# Shaping an antibody Fv against a HicA family toxin

Our target is a HicA family toxin from a type II toxin-antitoxin system of a Chloroflexota bacterium. The site we are looking at combines a helix bearing acidic side chains with neighbouring strands and loops rich in tyrosine.

Here is the target sequence, which may be one domain of the protein: MPYEYRYQVTRHGERVGSVTAEYHGRAIWTIYHPEFVDPGEPRTIERLDEALYAAGFEIMPDDSEA

And here is the starting Fv: VH: EVQLVESGGGVVQPGRSLRLSCAASGFTFSSYFMHWVRQAPGKGLEWVAVIYSKSGRKYYADSVKGRFTISRDNSKSTLYLQMNNLRAEDTAVYYCARDLIDSDSDYYPLSLITGYWGQGTLVTVSS VL: QSVLTQPPSVSAAPGQKVTISCSGSSSKFAYQYVSWYQQLPGTAPKLLIYDNNKRPSGIPDRFSGSKSGTSATLGITGLQTGDEADYYCGTYDIRYMSLVFGGGTKLTVL

A model of the two together, with the target as the first chain:
């Protein structure tokens, strides 16, 4: 199985979602917040990161299960 | 037709600041992530920073965090690097580079890649 | 983050072929894509290969790339004196949203 990178998404320090990205940049995310607008396709970590940042969210590596 | 022209290099003393510019033409500047990469004389390439195309999201190499700021003005098709508290080890040719990935495309990007490079501007930090 | 290791130098005669290796210190490099750059003396780097083995428009097919496990290789056939340059591998680490370059390899055409 390809290695997967995991991220958490926060807003004002509070966790609101998670992201899993494959090594080639394709990503799957689950984010629950009324101000989050899903950027849609193509589903890449960079596209998500750009949309999150524009809306005041932060994304960071999630090593909670390591 | 893609052109990237860096400017603002020069000789400065340690602890001082310098601002670099990169003028872009021949492509839709606002669609592309942009990078700074540097090369100390006689040494290899060192990635410095990236700025995302629309949001202005930024990431930095550990060696410059807290001292350097990458920025862009999409209305002027210009990329900037503000370098504060300069050190001798910051001496290098600084290159502006365009990412290969067009963020406005339906193309699915594989990775960030420095696809086009300017010719560089020399920054020398010496007493 | 991974360190990318390249031999400091390689050499070969005109018309011959040469390979340049790029090894990642982390096992995660096996799952990253590699790019290759040529820097002719006194010039800016130029992208030769991206996504392990793809050539941008204008790069002749005597330049090739491959990757297996934690090792990537740039191949150059039909060597010309104009190929004398420094060659760098690079990779994107999506965990840290950062780029990393290898230390570079000086190619001498004898």
């Amino acid at each position: 199985m390809p290695y997967e990178y995991r991220y958490q998404v926060t807003r004002h320090g509070e966790r609101v979602g998670s992201v899993t990205a494959e090594y080639h940049g394709r990503a799957i995310w689950t984010i629950y917040h009324p101000e989050f607008v899903d950027p849609g396709e193509p589903r890449t970590i960079e596209r998500l990161d750009e949309a999150l940042y524009a809306a005041g969210f932060e994304i960071m590596p999630d090593d909670s299960e390591a | 037709e893609v052109q990237l022209v860096e400017s603002g290099g020069g000789v400065v003393q340690p602890g001082r600041s310098l601002r670099l510019s990169c003028a872009a033409s021949g492509f839709t500047f606002s669609s592309y992530f942009m990078h700074w990469v540097r090369q100390a004389p006689g040494k290899g390439l060192e990635w410095v920073a990236v700025i995302y195309s629309k949001s202005g999201r930024k990431y930095y190499a550990d060696s410059v965090k807290g001292r350097f700021t990458i920025s862009r003005d999409n209305s002027k098709s210009t990329l900037y690097l503000q370098m504060n508290n300069l050190r001798a080890e910051d001496t290098a040719v600084y290159y502006c580079a365009r990412d290969l990935i067009d963020s406005d495309s339906d193309y699915y990007p594989l990775s960030l890649i420095t696809g086009y490079w300017g010719q560089g501007t020399l920054v020398t930090v010496s007493s | 983050q991974s360190v990318l290791t390249q031999p400091p130098s390689v050499s070969a005669a005109p018309g011959q072929k040469v390979t340049i290796s790029c090894s990642g210190s982390s096992s995660k490099f096996a799952y990253q894509y590699v790019s290759w750059y040529q820097q002719l003396p006194g010039t800016a780097p130029k992208l030769l290969i991206y996504d392990n083995n793809k050539r941008p428009s204008g790069i002749p097919d005597r330049f090739s790339g491959s990757k297996s496990g934690t090792s990537a290789t740039l191949g150059i056939t039909g060597l010309q004196t104009g190929d004398e340059a420094d060659y760098y591998c690079g990779t994107y680490d999506i965990r840290y949203m950062s780029l990393v370059f290898g230390g570079g390899t000086k190619l001498t055409v004898l």

Binder residues carry the label VH or VL, and numbering runs sequentially along each chain. Every structure and every effect on binding described here comes from computation, not from experiment. Each candidate is built on, and compared with, the best design so far, which we call the working design.

## 1. VH Tyr52Leu

We begin in CDR-H2 with VH Tyr52Leu, which ranks far worse. The tyrosine lies against Glu46, Asp49 and Glu50 of the target helix and hydrogen bonds to Asp49. Leucine has neither the ring nor the hydroxyl, and this candidate cannot be placed reliably on the target, so we keep tyrosine.

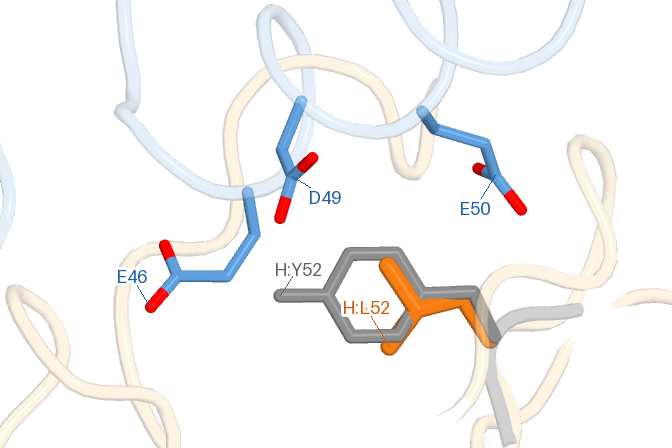
VH Tyr52Leu laid onto the earlier pose, with the old side chain gray, the new one orange, and target Glu46, Asp49 and Glu50 blue. Throughout, dashed lines are the polar contacts of just the one model drawn; the text counts only contacts that most of the models share.

## 2. VH Ser55Leu

Further along that loop, VH Ser55Leu is predicted to be harmless, with no real gain. Serine touches target Glu50, Tyr53 and Ala54, and makes a backbone hydrogen bond with Glu50. Leucine keeps Tyr53 and Ala54 but lets go of Glu50. Perhaps its larger nonpolar surface offsets that loss. Serine stays.

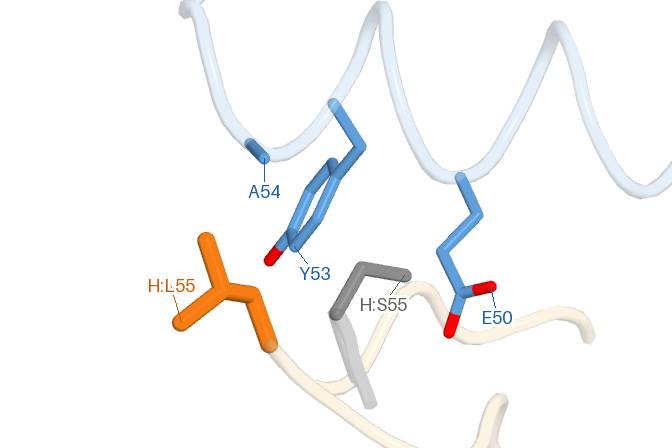
VH Ser55Leu beside target Glu50, Tyr53 and Ala54.

## 3. VL Tyr31Trp

Over in CDR-L1, VL Tyr31Trp ranks about the same. Both rings rest against target Pro2, Tyr3 and Tyr23. The larger aromatic finds no new partner and seems simply to do the same job, so the working design is unchanged.

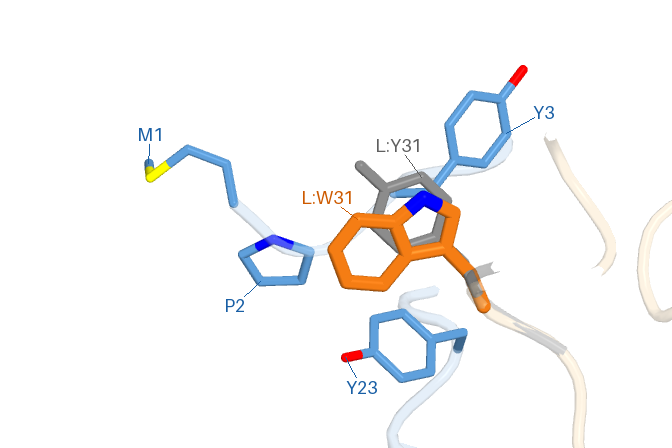
VL Tyr31Trp with target Met1, Pro2, Tyr3 and Tyr23.

## 4. VL Lys28Leu

VL Lys28Leu, also in CDR-L1, gives neither a better nor a poorer predicted binder. Lysine lies along target Tyr3 and hydrogen bonds to it, whereas leucine only grazes target Tyr5. We leave the swap behind, but it suggests that this hydrogen bond contributes little.

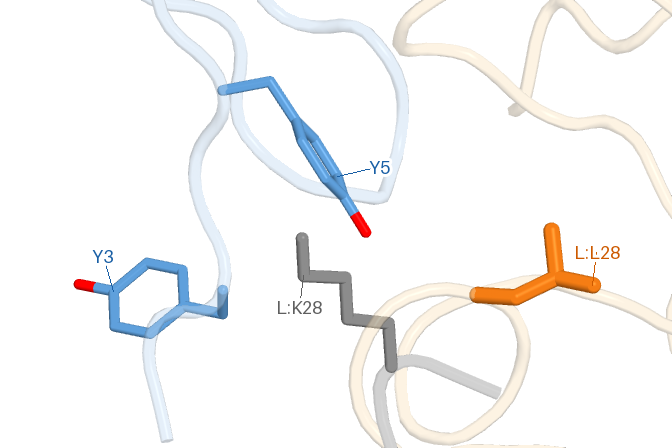
VL Lys28Leu near target Tyr3 and Tyr5.

## 5. VH Phe33His

With VH Phe33His in CDR-H1, the ranking hardly moves. Phenylalanine touches target Glu46, and histidine adds a hydrogen bond to that contact. But look at the neighbours. Among other shifts, VH Ile101 now reaches Glu46, while VL Tyr92 loses its hold on it, hydrogen bond included. This looks like an exchange of partners, and we keep phenylalanine.

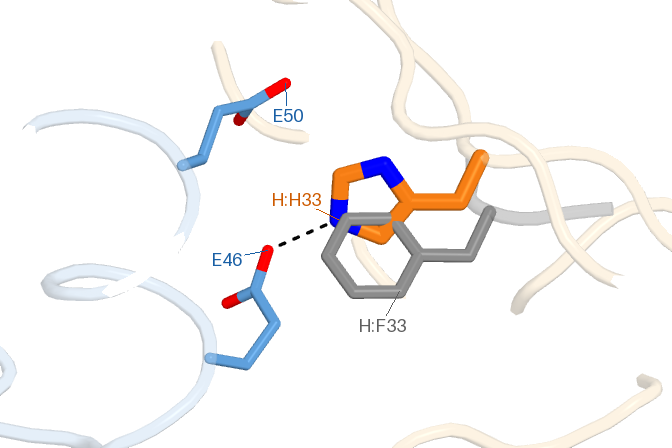
VH Phe33His next to target Glu46 and Glu50.

## 6. VH Tyr52Trp

VH Tyr52Trp is a far poorer predicted binder, and we discard it. No dependable pose emerges to compare with tyrosine's fit against the target helix. Since both leucine and tryptophan fall short, neither greasiness nor an aromatic ring seems sufficient. Tyrosine's particular shape, or its hydrogen bond to target Asp49, probably matters.

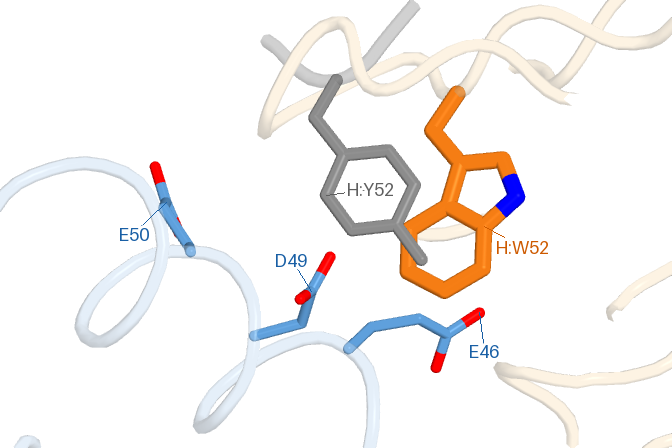
VH Tyr52Trp with target Glu46, Asp49 and Glu50.

## 7. VH Tyr59Arg

At the end of CDR-H2, VH Tyr59Arg is predicted to be harmless but no improvement. Tyrosine touches target Asp49 and hydrogen bonds to it, and arginine forms a salt bridge with the same carboxylate. Elsewhere, VL Met97 gains contact with Asp49 and VH Tyr108 loses target Pro42. One polar partner for the acid apparently substitutes for another. Tyrosine remains.

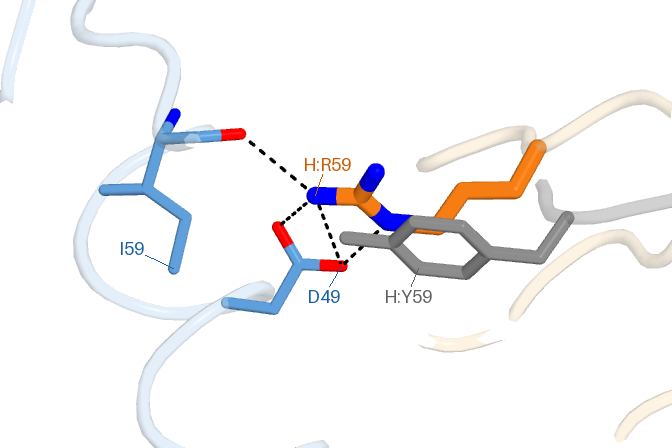
VH Tyr59Arg beside target Asp49 and Ile59.

## 8. VH Arg57Phe

Now take VH Arg57Phe, which is predicted to be very harmful. This CDR-H2 arginine forms salt bridges with target Asp49 and Glu58 while leaning on target Tyr53. Phenylalanine could in principle sit against a tyrosine, but it offers the acids neither charge nor hydrogen bonds. The candidate has no trustworthy pose and is dropped.

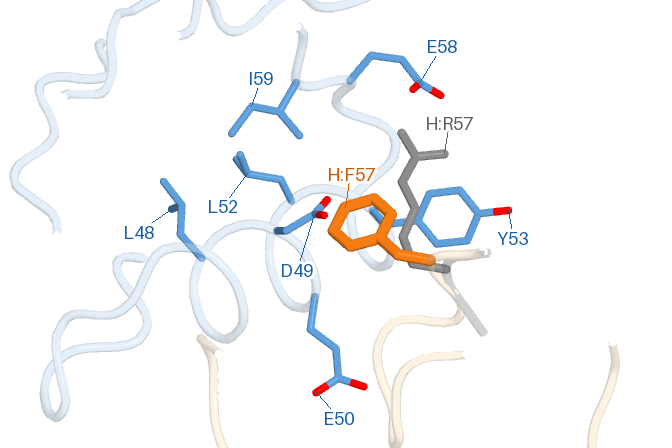
VH Arg57Phe laid onto the earlier pose, among target residues including Asp49, Tyr53 and Glu58.

## 9. VH Arg57Ser

VH Arg57Ser ranks worse than the working design. Serine still touches target Tyr53 and manages a hydrogen bond to target Asp49, but the salt bridges are gone. A small polar group appears to recover only part of what the long, charged side chain supplies, so arginine stays.

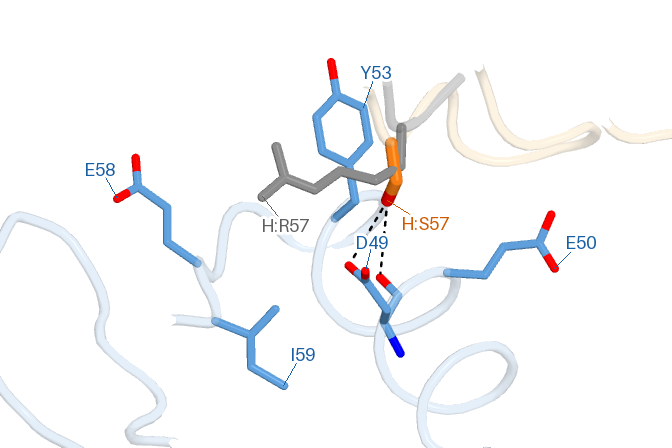
VH Arg57Ser with target residues including Asp49, Tyr53 and Glu58.

## 10. VH Tyr59Ile

The swap VH Tyr59Ile yields a much poorer predicted binder and is not kept. Its placement is too uncertain for us to read new contacts. Tyrosine and arginine can both reach target Asp49 with a hydrogen bond donor, while the shorter, branched, nonpolar isoleucine cannot, which plausibly explains the difference.

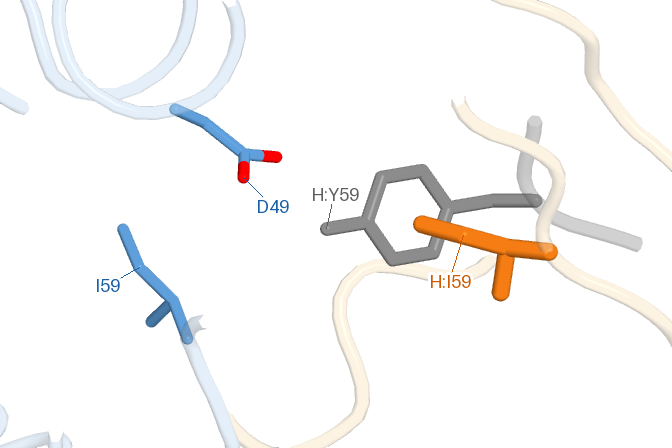
VH Tyr59Ile near target Asp49 and Ile59.

## 11. VL Gln32Glu

Back in CDR-L1, VL Gln32Glu is predicted to be helpful, and it joins the working design. Glutamine only brushes target Tyr5 and Tyr23, and glutamate does the same. We have added a negative charge with almost no change of shape, and the contacts do not explain the gain.

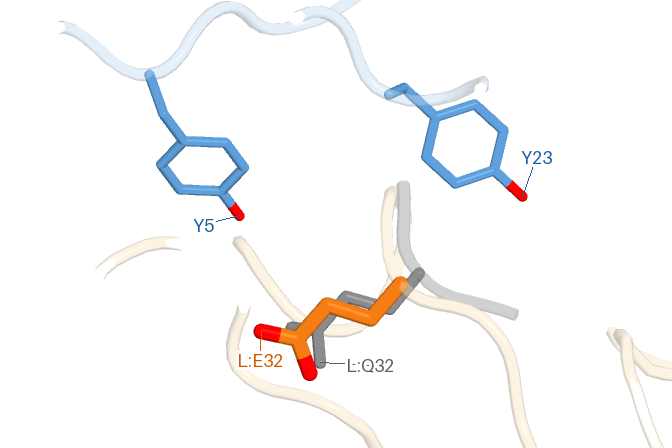
VL Gln32Glu beside target Tyr5 and Tyr23.

## 12. VL Tyr92Asp

In CDR-L3, VL Tyr92Asp ranks worse than our updated working design. Tyrosine rests against target Glu46 and hydrogen bonds to it. Aspartate instead puts a negative charge near that acid, so repulsion is a likely cost. VH Leu110 and Leu112 pick up contacts with target His24 and Glu46, respectively, but apparently cannot compensate. We retain tyrosine.

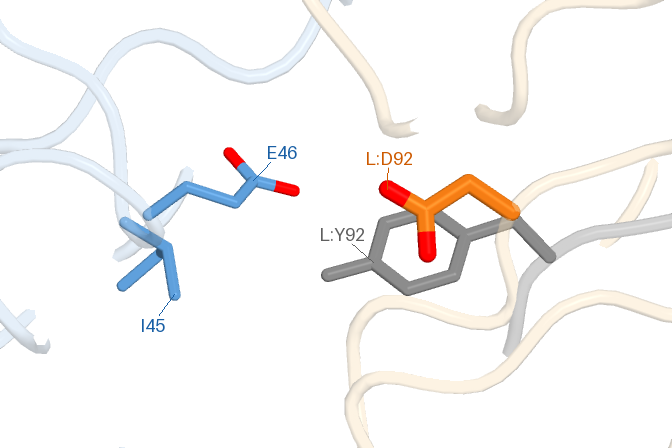
VL Tyr92Asp with target Ile45 and Glu46.

## 13. VH Tyr52Ser

VH Tyr52Ser is predicted to be strongly harmful, and we set it aside. Serine keeps a hydroxyl, but it is probably too short to reach target Asp49 as tyrosine does, or to cover target Glu46 and Glu50. With no reliable pose, we can only infer that a hydroxyl alone is insufficient.

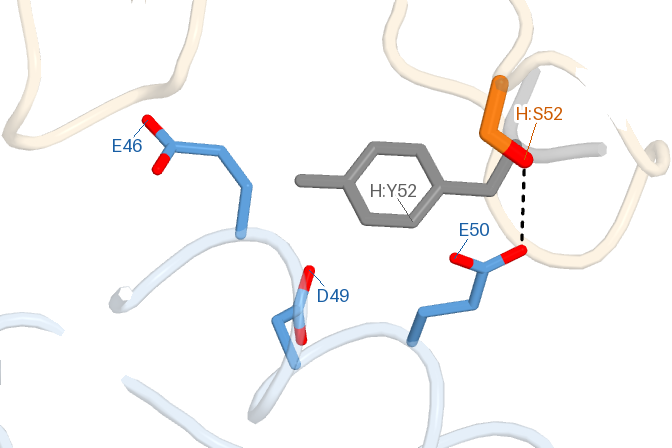
VH Tyr52Ser next to target Glu46, Asp49 and Glu50.

## 14. VH Tyr52Leu

Here VH Tyr52Leu returns, now on the design carrying VL Glu32, and again it ranks far worse. Once more the model finds no convincing placement. The gain in VL evidently does not make up for removing tyrosine from the target helix, and the working design stands.

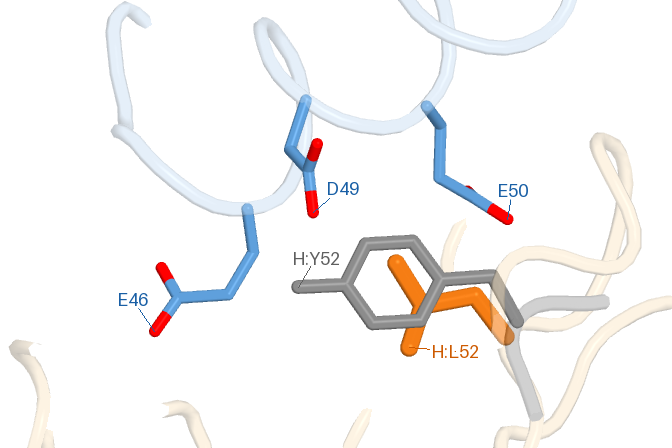
VH Tyr52Leu with target Glu46, Asp49 and Glu50.

## 15. VH Arg57Ala

VH Arg57Ala makes a far poorer predicted binder, with no settled pose. A methyl group cannot replace the salt bridges to target Asp49 and Glu58, and offers little to target Tyr53. Notice that nonpolar replacements, large or small, cost more than serine does. That points to polar contact with the acids as the main need, and arginine stays.

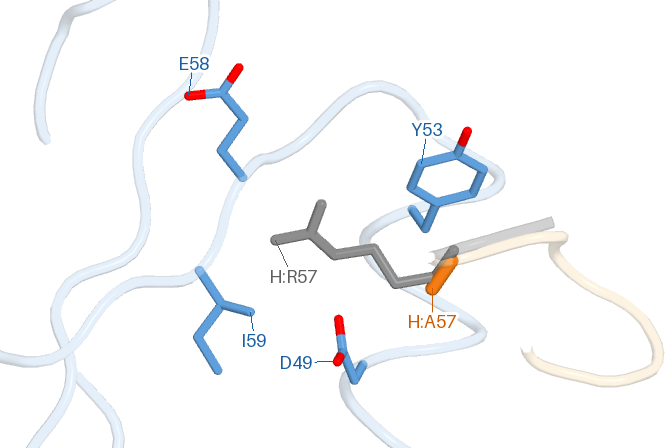
VH Arg57Ala among target Asp49, Tyr53, Glu58 and Ile59.

## 16. VL Tyr33Asp

VL Tyr33Asp, in CDR-L1, ranks better, and we carry it forward alongside VL Glu32. Tyrosine simply rests against target His24, whereas aspartate hydrogen bonds to it. A carboxylate is a good acceptor for a histidine NH, so this more specific pairing may account for the improvement.

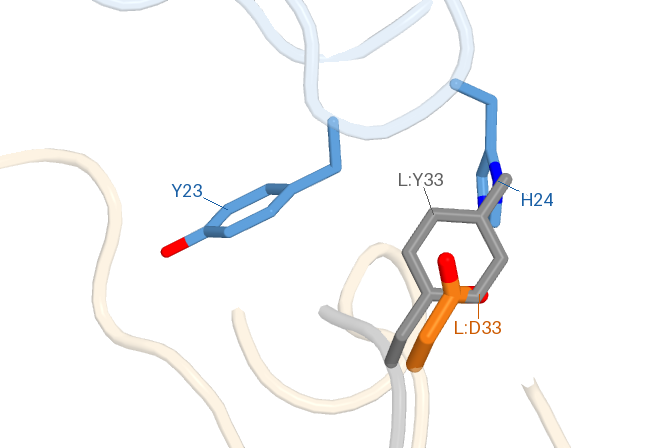
VL Tyr33Asp beside target Tyr23 and His24.

## 17. VL Tyr31Val

In the same loop, VL Tyr31Val is predicted to be very harmful and is not adopted. In the working design, this tyrosine lies against target Tyr3, while valine makes no lasting contact. Further away, VH Tyr108 loses target Arg47 and VL Arg95 loses target Pro61. Given that an earlier design tolerates tryptophan here, a large ring seems necessary to span the gap.

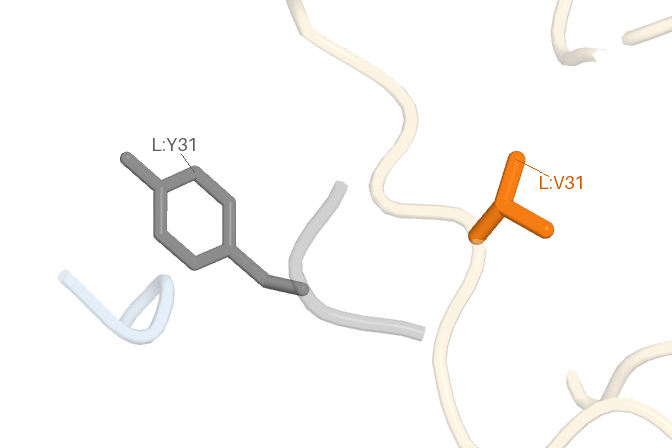
VL Tyr31Val, with the old binder laid onto the new pose and no target residue close enough to draw.

## What this target asks of a binder

The best design overall carries VL Gln32Glu/Tyr33Asp. It ranks far better than the start, and its predicted interface is moderately confident.

Its sequence is: VH: EVQLVESGGGVVQPGRSLRLSCAASGFTFSSYFMHWVRQAPGKGLEWVAVIYSKSGRKYYADSVKGRFTISRDNSKSTLYLQMNNLRAEDTAVYYCARDLIDSDSDYYPLSLITGYWGQGTLVTVSS VL: QSVLTQPPSVSAAPGQKVTISCSGSSSKFAYEDVSWYQQLPGTAPKLLIYDNNKRPSGIPDRFSGSKSGTSATLGITGLQTGDEADYYCGTYDIRYMSLVFGGGTKLTVL

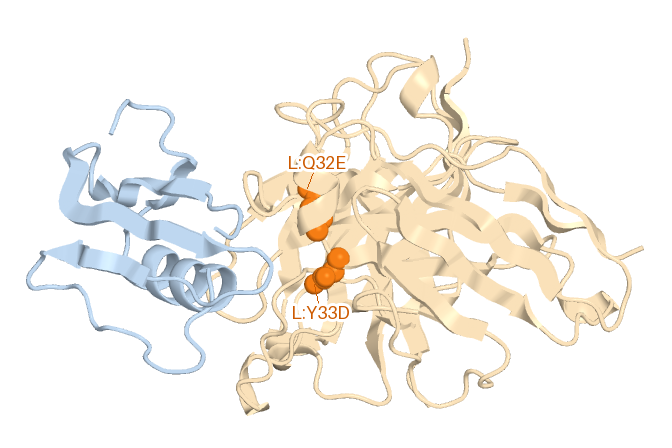
The whole final complex, with the target pale blue, the binder pale orange and the VL Gln32Glu/Tyr33Asp side chains as orange spheres.

So what do the predictions favor? At the acidic helix, they favor CDR-H2 side chains that can donate hydrogen bonds to target Asp49. That means tyrosine at VH 52, where ring and hydroxyl seem to be needed together, arginine at VH 57, and a long donor, tyrosine or arginine, at VH 59. Target Glu46 is likewise better served by tyrosine than by aspartate at VL 92.

In CDR-L1, they favor a large aromatic at VL 31 against target Tyr3, glutamate at VL 32 for reasons that remain unclear, and aspartate at VL 33 to pair with target His24. VH 33, VH 55 and VL 28 each tolerate the one swap tried there, without benefiting from it.

The predictions argue against replacing VH Tyr52, putting nonpolar side chains at VH 57 or VH 59, and shrinking VL 31. As for negative charge, its value depends on the neighbours: it is favored beside target Tyr23 and His24, and best avoided opposite target Glu46.